# Mutating a helical minibinder against a DUF4143 protein

The target was a DUF4143 domain-containing protein from Methanomicrobia. Every structure and binding verdict here came from calculation, not experiment.

Target sequence: MDTGLRNVVSFKFSEDIGRAIENLVFIELKRRSSQTEIYYWKNRGEVDFVIKNGMKVEELIQVCYSINEETEKREVRALVAALDEFGLVEGLIITDDIEREEEIGGRRIVFMPLWKWLLEAP

Starting 70-residue binder: QKKKEEELLREFFKIVREKFAPLIKKARRKVKSSSPSEKKRALKELIIALNQIAVEALAEIYEKFAKANQ

The binder laid two helices across the target. Its Phe12, Phe13 and Ala54 gathered around target Phe11, while its Val16, Phe20 and Leu50 covered target Leu24 and Ile27. Further along, binder Leu43 met target Leu114 and Trp115, and two binder lysines formed salt bridges nearby.

Each trial mutated the best binder so far, called the parent.

## Trial 1

Leucine 46, which grazed target Leu118 and Leu119, went to alanine, and alanine 54, against target Phe11 and Phe13, to methionine. Predicted binding was about the same, so the parent stayed. Ala46 still grazed target Leu118, and Met54 kept only target Phe13.

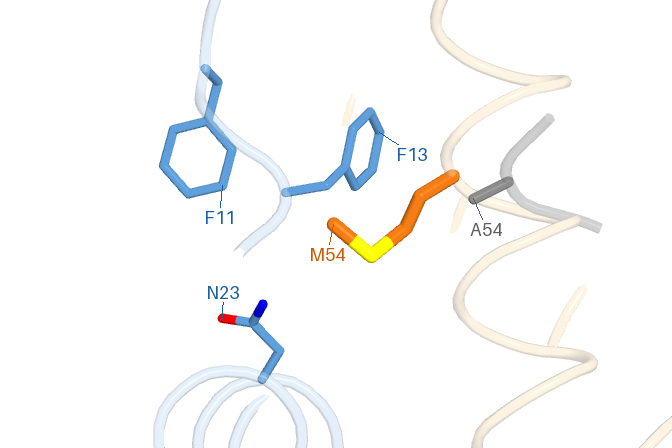
Alanine 54 to methionine near target Phe11, Phe13 and Asn23, with the old side chain gray, the new orange and target residues blue. Only one of the repeated predictions is pictured each time, with dashes for its possible hydrogen bonds; some don't hold up in repeat predictions, and the text doesn't count them.

## Trial 2

The mutations were phenylalanine 13 to tyrosine, isoleucine 24 to phenylalanine and alanine 54 to leucine. On the target, the first had touched Phe11, Phe26 and Ile27, the second Arg31 and Leu118, and the third Phe11 and Phe13. The calculation showed no clear preference, and the parent remained. Tyr13 hydrogen-bonded to target Asn23 and Phe24 added target Glu28, but lost packing by binder Arg17 and Ala21 may have offset these gains.

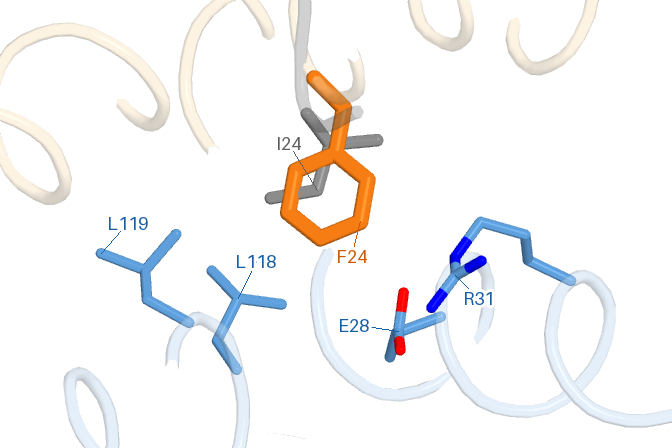
Isoleucine 24 to phenylalanine near target Glu28, Arg31 and Leu118.

## Trial 3

This trial changed arginine 28 to glutamine and alanine 54 to methionine. Arg28 had hydrogen-bonded to the backbone of target Leu118 and Ala121, close to positively charged target Arg31 and Arg32. The variant was predicted to bind much like the parent and was set aside. Gln28 removed the like-charge pairing but kept only the Leu118 hydrogen bond, and Met54 merely brushed target Asn23.

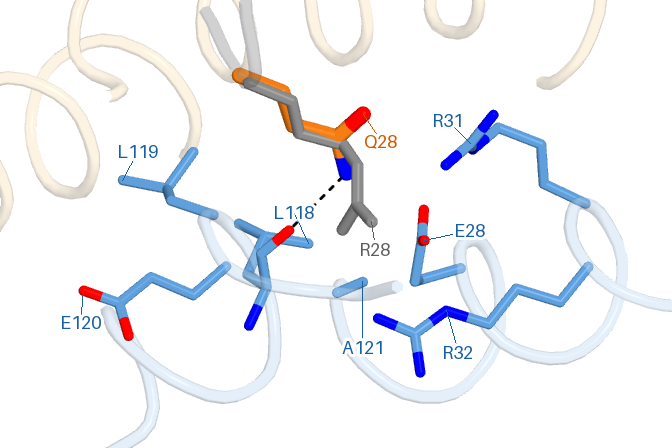
Arginine 28 to glutamine near target Arg31, Leu118 and Ala121.

## Trial 4

Lysine 40, which lay on target Trp115 and paired with target Asp97, went to tyrosine. Leucine 50, on target Leu24, went to methionine. The calculation strongly disfavored the pair. No reliable complex emerged, leaving the cause unresolved.

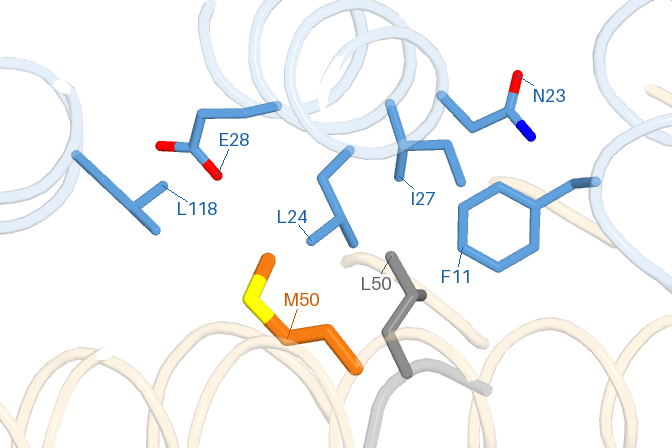
Leucine 50 to methionine near target Leu24 and Ile27.

## Trial 5

Arginine 17, lysine 39 and leucine 43 were each mutated to tyrosine. On the target, the first had contacted Lys30, the second Trp115, Leu119 and Glu120, and the third Leu114 and Trp115. Predicted binding was far worse, and the binder could not be placed with confidence. Two added rings may have crowded target Trp115, and tyrosine could not preserve the salt bridge to target Glu120.

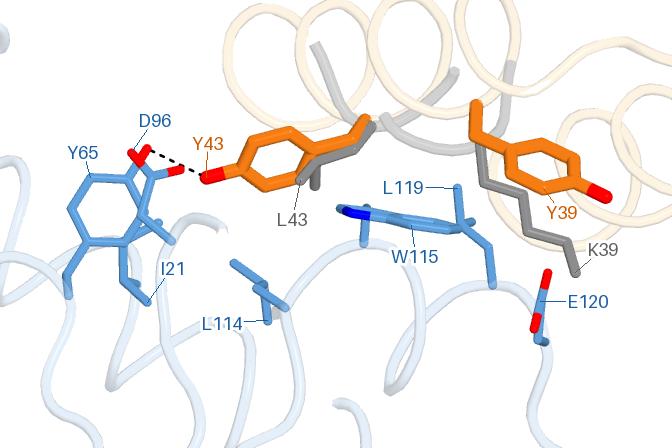
Leucine 43 and lysine 39 to tyrosine near target Trp115 and Glu120.

## Trial 6

Phenylalanine 13 went to leucine, arginine 28 to isoleucine and leucine 43 to methionine. Their target partners had included Phe26, Leu119 and Trp115, respectively. The variant was predicted to bind far worse. Its placement was uncertain, so no single mutation could be blamed.

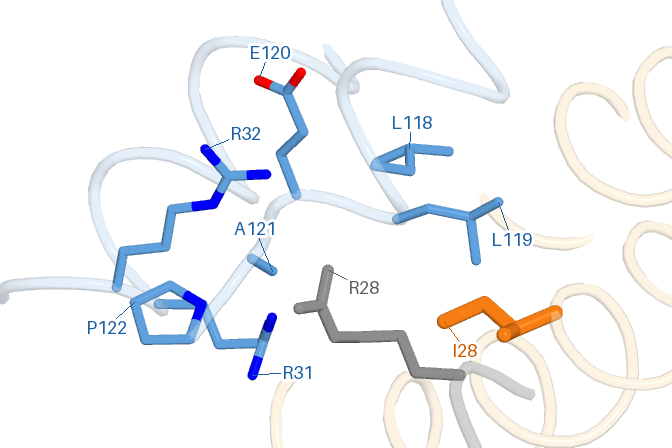
Arginine 28 to isoleucine near target Leu118, Leu119 and Ala121.

## Trial 7

Three residues facing target Leu118 and Leu119 changed: isoleucine 24 to aspartate, alanine 27 to leucine and arginine 28 to tryptophan. The set was heavily disfavored by the calculation and gave no dependable pose. A charge and extra bulk beside these leucines plausibly disrupted packing.

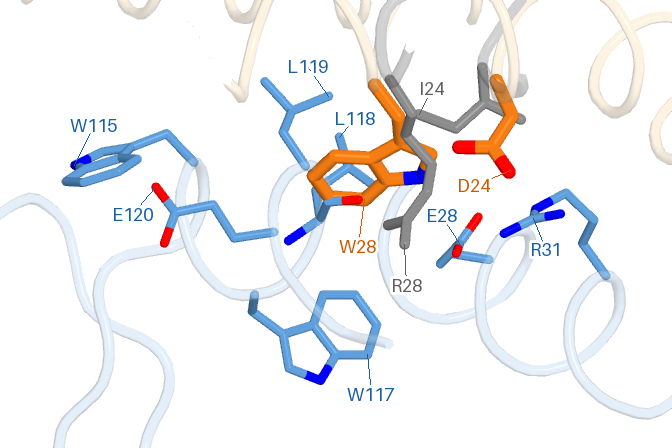
Arginine 28 to tryptophan and isoleucine 24 to aspartate, overlaid on the parent's pose near target Arg31, Leu118 and Leu119.

## Trial 8

Phenylalanine 13, against target Phe11, Phe26 and Ile27, went to isoleucine, and alanine 54, against target Phe11 and Phe13, to methionine. The calculation favored this design, which became the parent. Ile13 retained target Phe26, Met54 added target Asn23, and binder Arg17 gained target Arg31. Since Met54 had brought no gain in earlier combinations, the smaller Ile13 may have made room for it, though neither was tested alone.

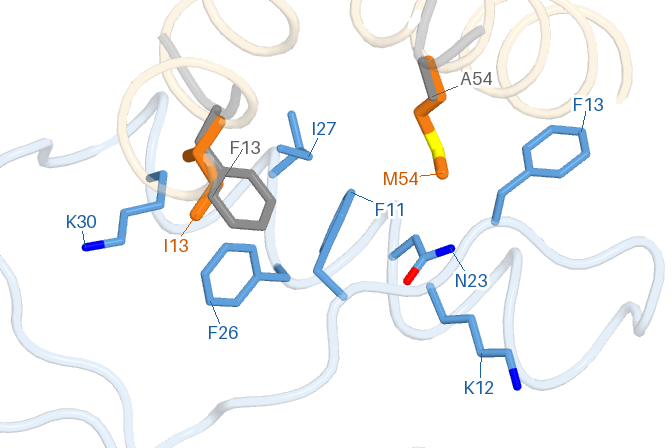
Phenylalanine 13 to isoleucine and alanine 54 to methionine near target Phe11, Phe13, Asn23 and Phe26.

## Trial 9

The mutations were arginine 28 to glutamine, lysine 40 to glutamate and methionine 54 to lysine. These had rested on target Leu119, Trp115 and the Phe11 loop, respectively. Binding was predicted to be much worse. Glu40 sat near target Asp96, suggesting repulsion, and Lys54 brought a charge against two target phenylalanines.

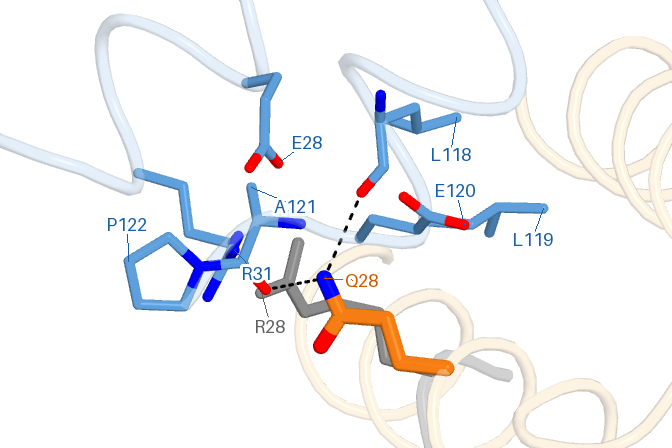
Arginine 28 to glutamine near target Leu118 and Leu119.

## Trial 10

Phenylalanine 20, covering target Leu24 and Ile27, went to valine. Two neighbors of target Arg31 also changed: alanine 21 to glutamate and isoleucine 24 to arginine. The calculation sharply disfavored the result. Val20 lost steady contact and Arg24 pressed against target Arg31, so lost packing and repulsion probably both contributed.

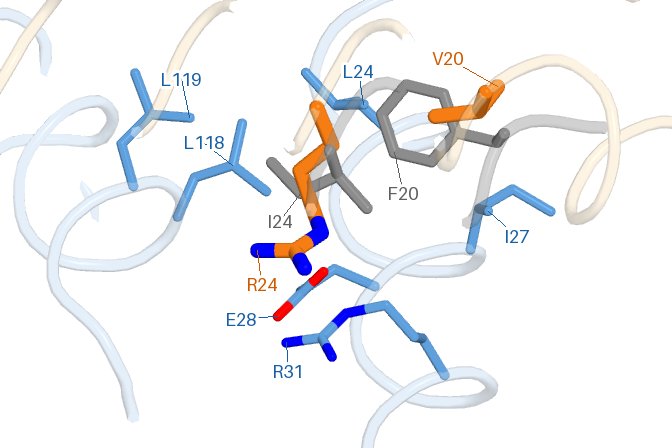
Isoleucine 24 to arginine and phenylalanine 20 to valine near target Leu24, Ile27 and Arg31.

## Trial 11

Arginine 28 and lysine 39 went to isoleucine, and lysine 40 to arginine. They had engaged the target's backbone, Glu120 and Trp115, respectively. This variant was predicted to bind far worse. The backbone hydrogen bonds and Glu120 salt bridge vanished, and binder Pro36 and Arg40 lost target Trp115, suggesting that this end had loosened.

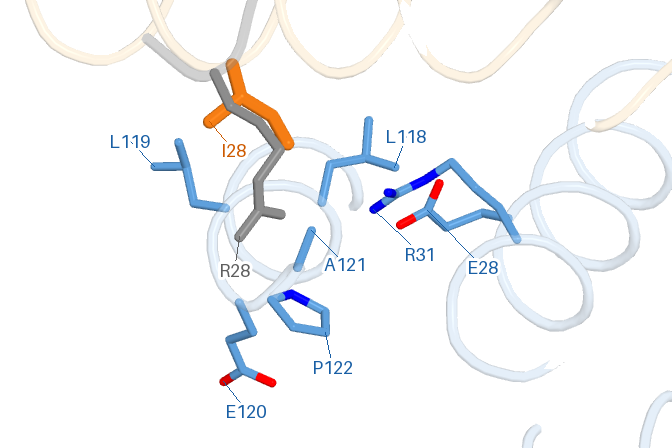
Arginine 28 to isoleucine near target Leu118, Leu119 and Glu120.

## Trial 12

Leucine 9 went to phenylalanine, alanine 21 to leucine and leucine 43 to tyrosine. Their target contacts had included Phe11, Arg31 and Trp115, respectively. Predicted binding fell steeply, with no trustworthy pose. As in trial 5, Tyr43 may have been too large, but it was never isolated.

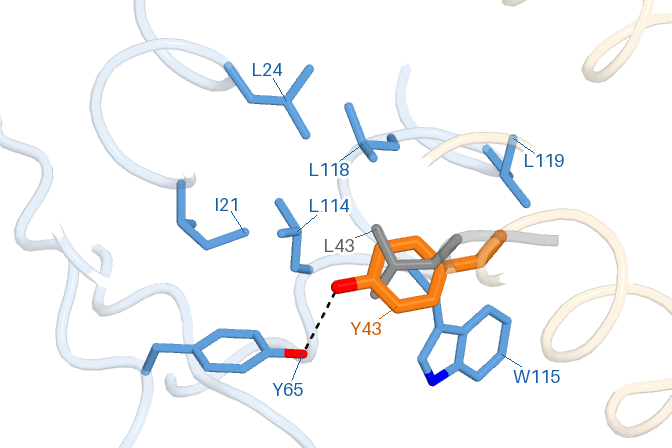
Leucine 43 to tyrosine near target Leu114, Trp115 and Leu118.

## Trial 13

This trial changed alanine 21 to threonine, leucine 43 to valine and valine 55 to lysine. On the target, the first had touched Arg31, the second Leu114 and Trp115, and the third Phe13. The design was predicted to bind better and became the parent. Val43 kept both contacts and added target Leu118 and Leu119, Thr21 stayed on target Arg31, and Lys55 only skimmed target Phe13. Binder Lys40 gained a salt bridge to target Asp96, and binder Ile47 reached target Leu24. The compact valine may have let the helix settle closer, although the three mutations were not separated.

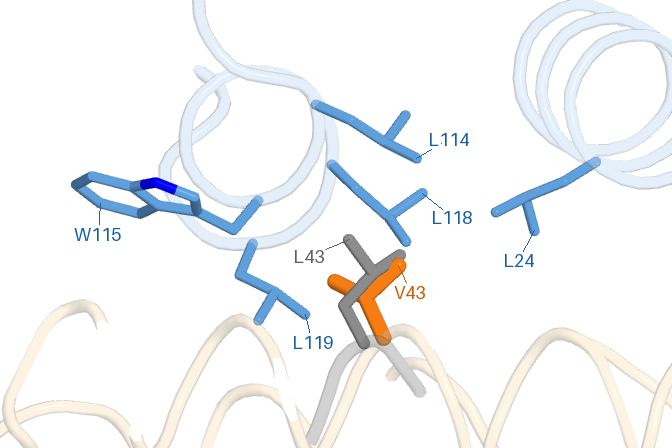
Leucine 43 to valine near target Leu114, Trp115, Leu118 and Leu119.

## Trial 14

Arginine 28, now salt-bridged to target Glu28, went to glutamine, and valine 43, in the target's Trp115 patch, to histidine. The calculation strongly disfavored the combination. The bridge disappeared, and His43 lost target Leu118 and Leu119. Because Gln28 had been tolerated in trial 3, the larger, polar histidine seemed the likelier cause, though the parent had since changed.

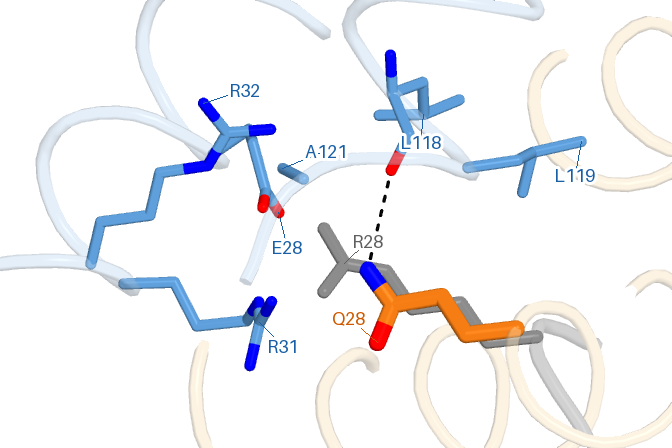
Arginine 28 to glutamine near target Glu28, Leu118 and Leu119.

## Trial 15

Phenylalanine 12, on target Phe11, went to valine, and threonine 21, on target Arg31, to isoleucine. Predicted binding was worse. Ile21 kept its contact while Val12 made no steady one, pointing tentatively to lost aromatic packing.

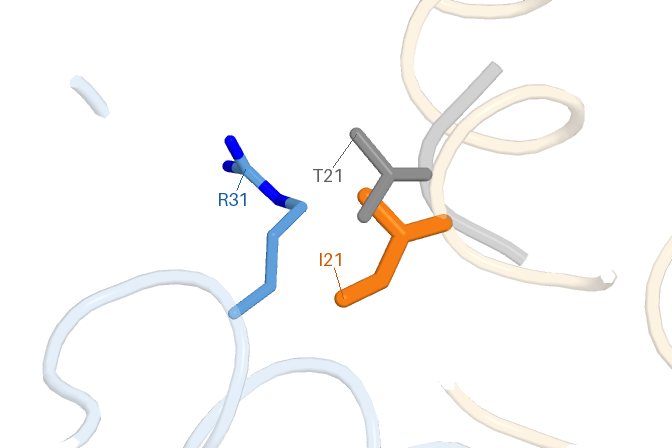
Threonine 21 to isoleucine beside target Arg31.

## Trial 16

Leucine 50, on target Leu24 and Ile27, went to phenylalanine, and asparagine 51, grazing target Ser14 and Ala20, to arginine. The calculation rated the variant about level, and the parent stood. Phe50 added target Asn23, and Arg51 hydrogen-bonded to the backbone of target Ser14 and Glu15. Binder Ile13 and Ile47 lost target Lys30 and Leu24, respectively, perhaps canceling the gains.

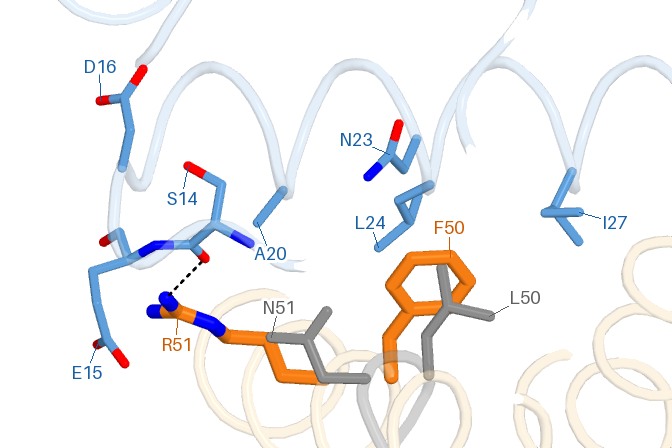
Leucine 50 to phenylalanine and asparagine 51 to arginine near target Ser14, Glu15 and Asn23.

## Trial 17

Leucine 50 to phenylalanine came with proline 36 to serine, on target Trp115, and glutamate 56 to aspartate, off the interface. Predicted binding hardly moved, so the parent was retained. Ser36 still met target Trp115, and Phe50 again added target Asn23 while contacts elsewhere were lost.

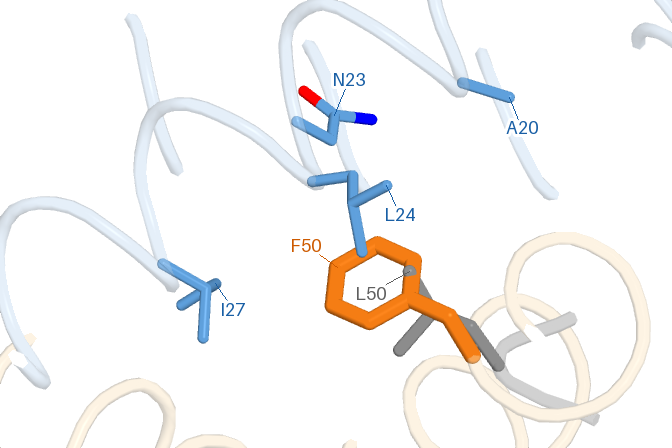
Leucine 50 to phenylalanine near target Asn23, Leu24 and Ile27.

## Trial 18

Leucine 50 to phenylalanine was combined with glutamate 7 to glutamine, off the interface, and leucine 58 to histidine, on target Phe13. The calculation favored neither design, leaving the parent in place. His58 kept its contact and Phe50 packed as before, suggesting that both sites were tolerant.

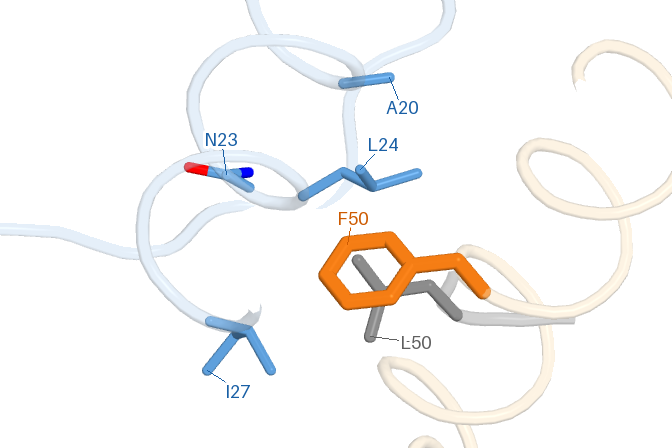
Leucine 50 to phenylalanine near target Ala20, Asn23 and Leu24.

## The final design

The best design came from trial 13 and was predicted to bind far better than the start, with a confidently modelled interface. It carried phenylalanine 13 to isoleucine, alanine 21 to threonine, leucine 43 to valine, alanine 54 to methionine and valine 55 to lysine.

Final sequence: QKKKEEELLREFIKIVREKFTPLIKKARRKVKSSSPSEKKRAVKELIIALNQIMKEALAEIYEKFAKANQ

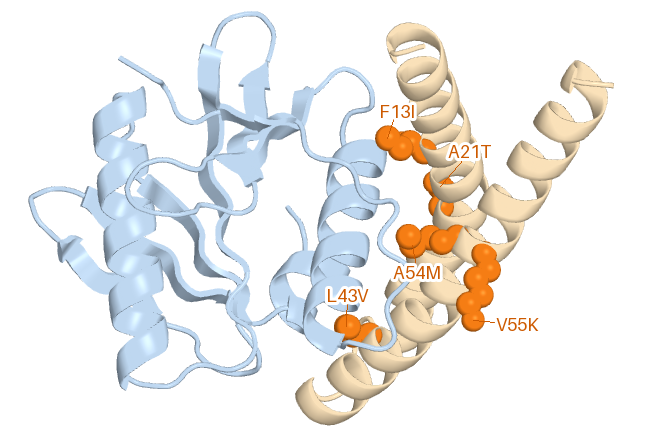
The final complex, with the target pale blue, the binder pale orange and side chains differing from the start as orange spheres.

## What the predictions favored

The predictions favored a hydrophobic binder face with side chains sized to each patch. Binder Phe12 covered target Phe11, and binder Ile13 and Met54, introduced together, met target Phe26, Phe13 and Asn23. Binder Phe20 and leucine or phenylalanine at 50 covered target Leu24 and Ile27, while binder Ile24 and a compact Val43 lay against the target's Leu118 region.

Nearby, the preferred design kept positive charges: binder Arg28 for target Glu28 and the Leu118 backbone, binder Lys39 for target Glu120, and binder Lys40 for target Asp96 and Asp97.

Disfavored combinations shrank binder Phe12 or Phe20, put a ring or methionine at 43, charged position 24 or 54, or replaced Lys39 or Lys40. Each of these warnings came from grouped mutations and remained an inference.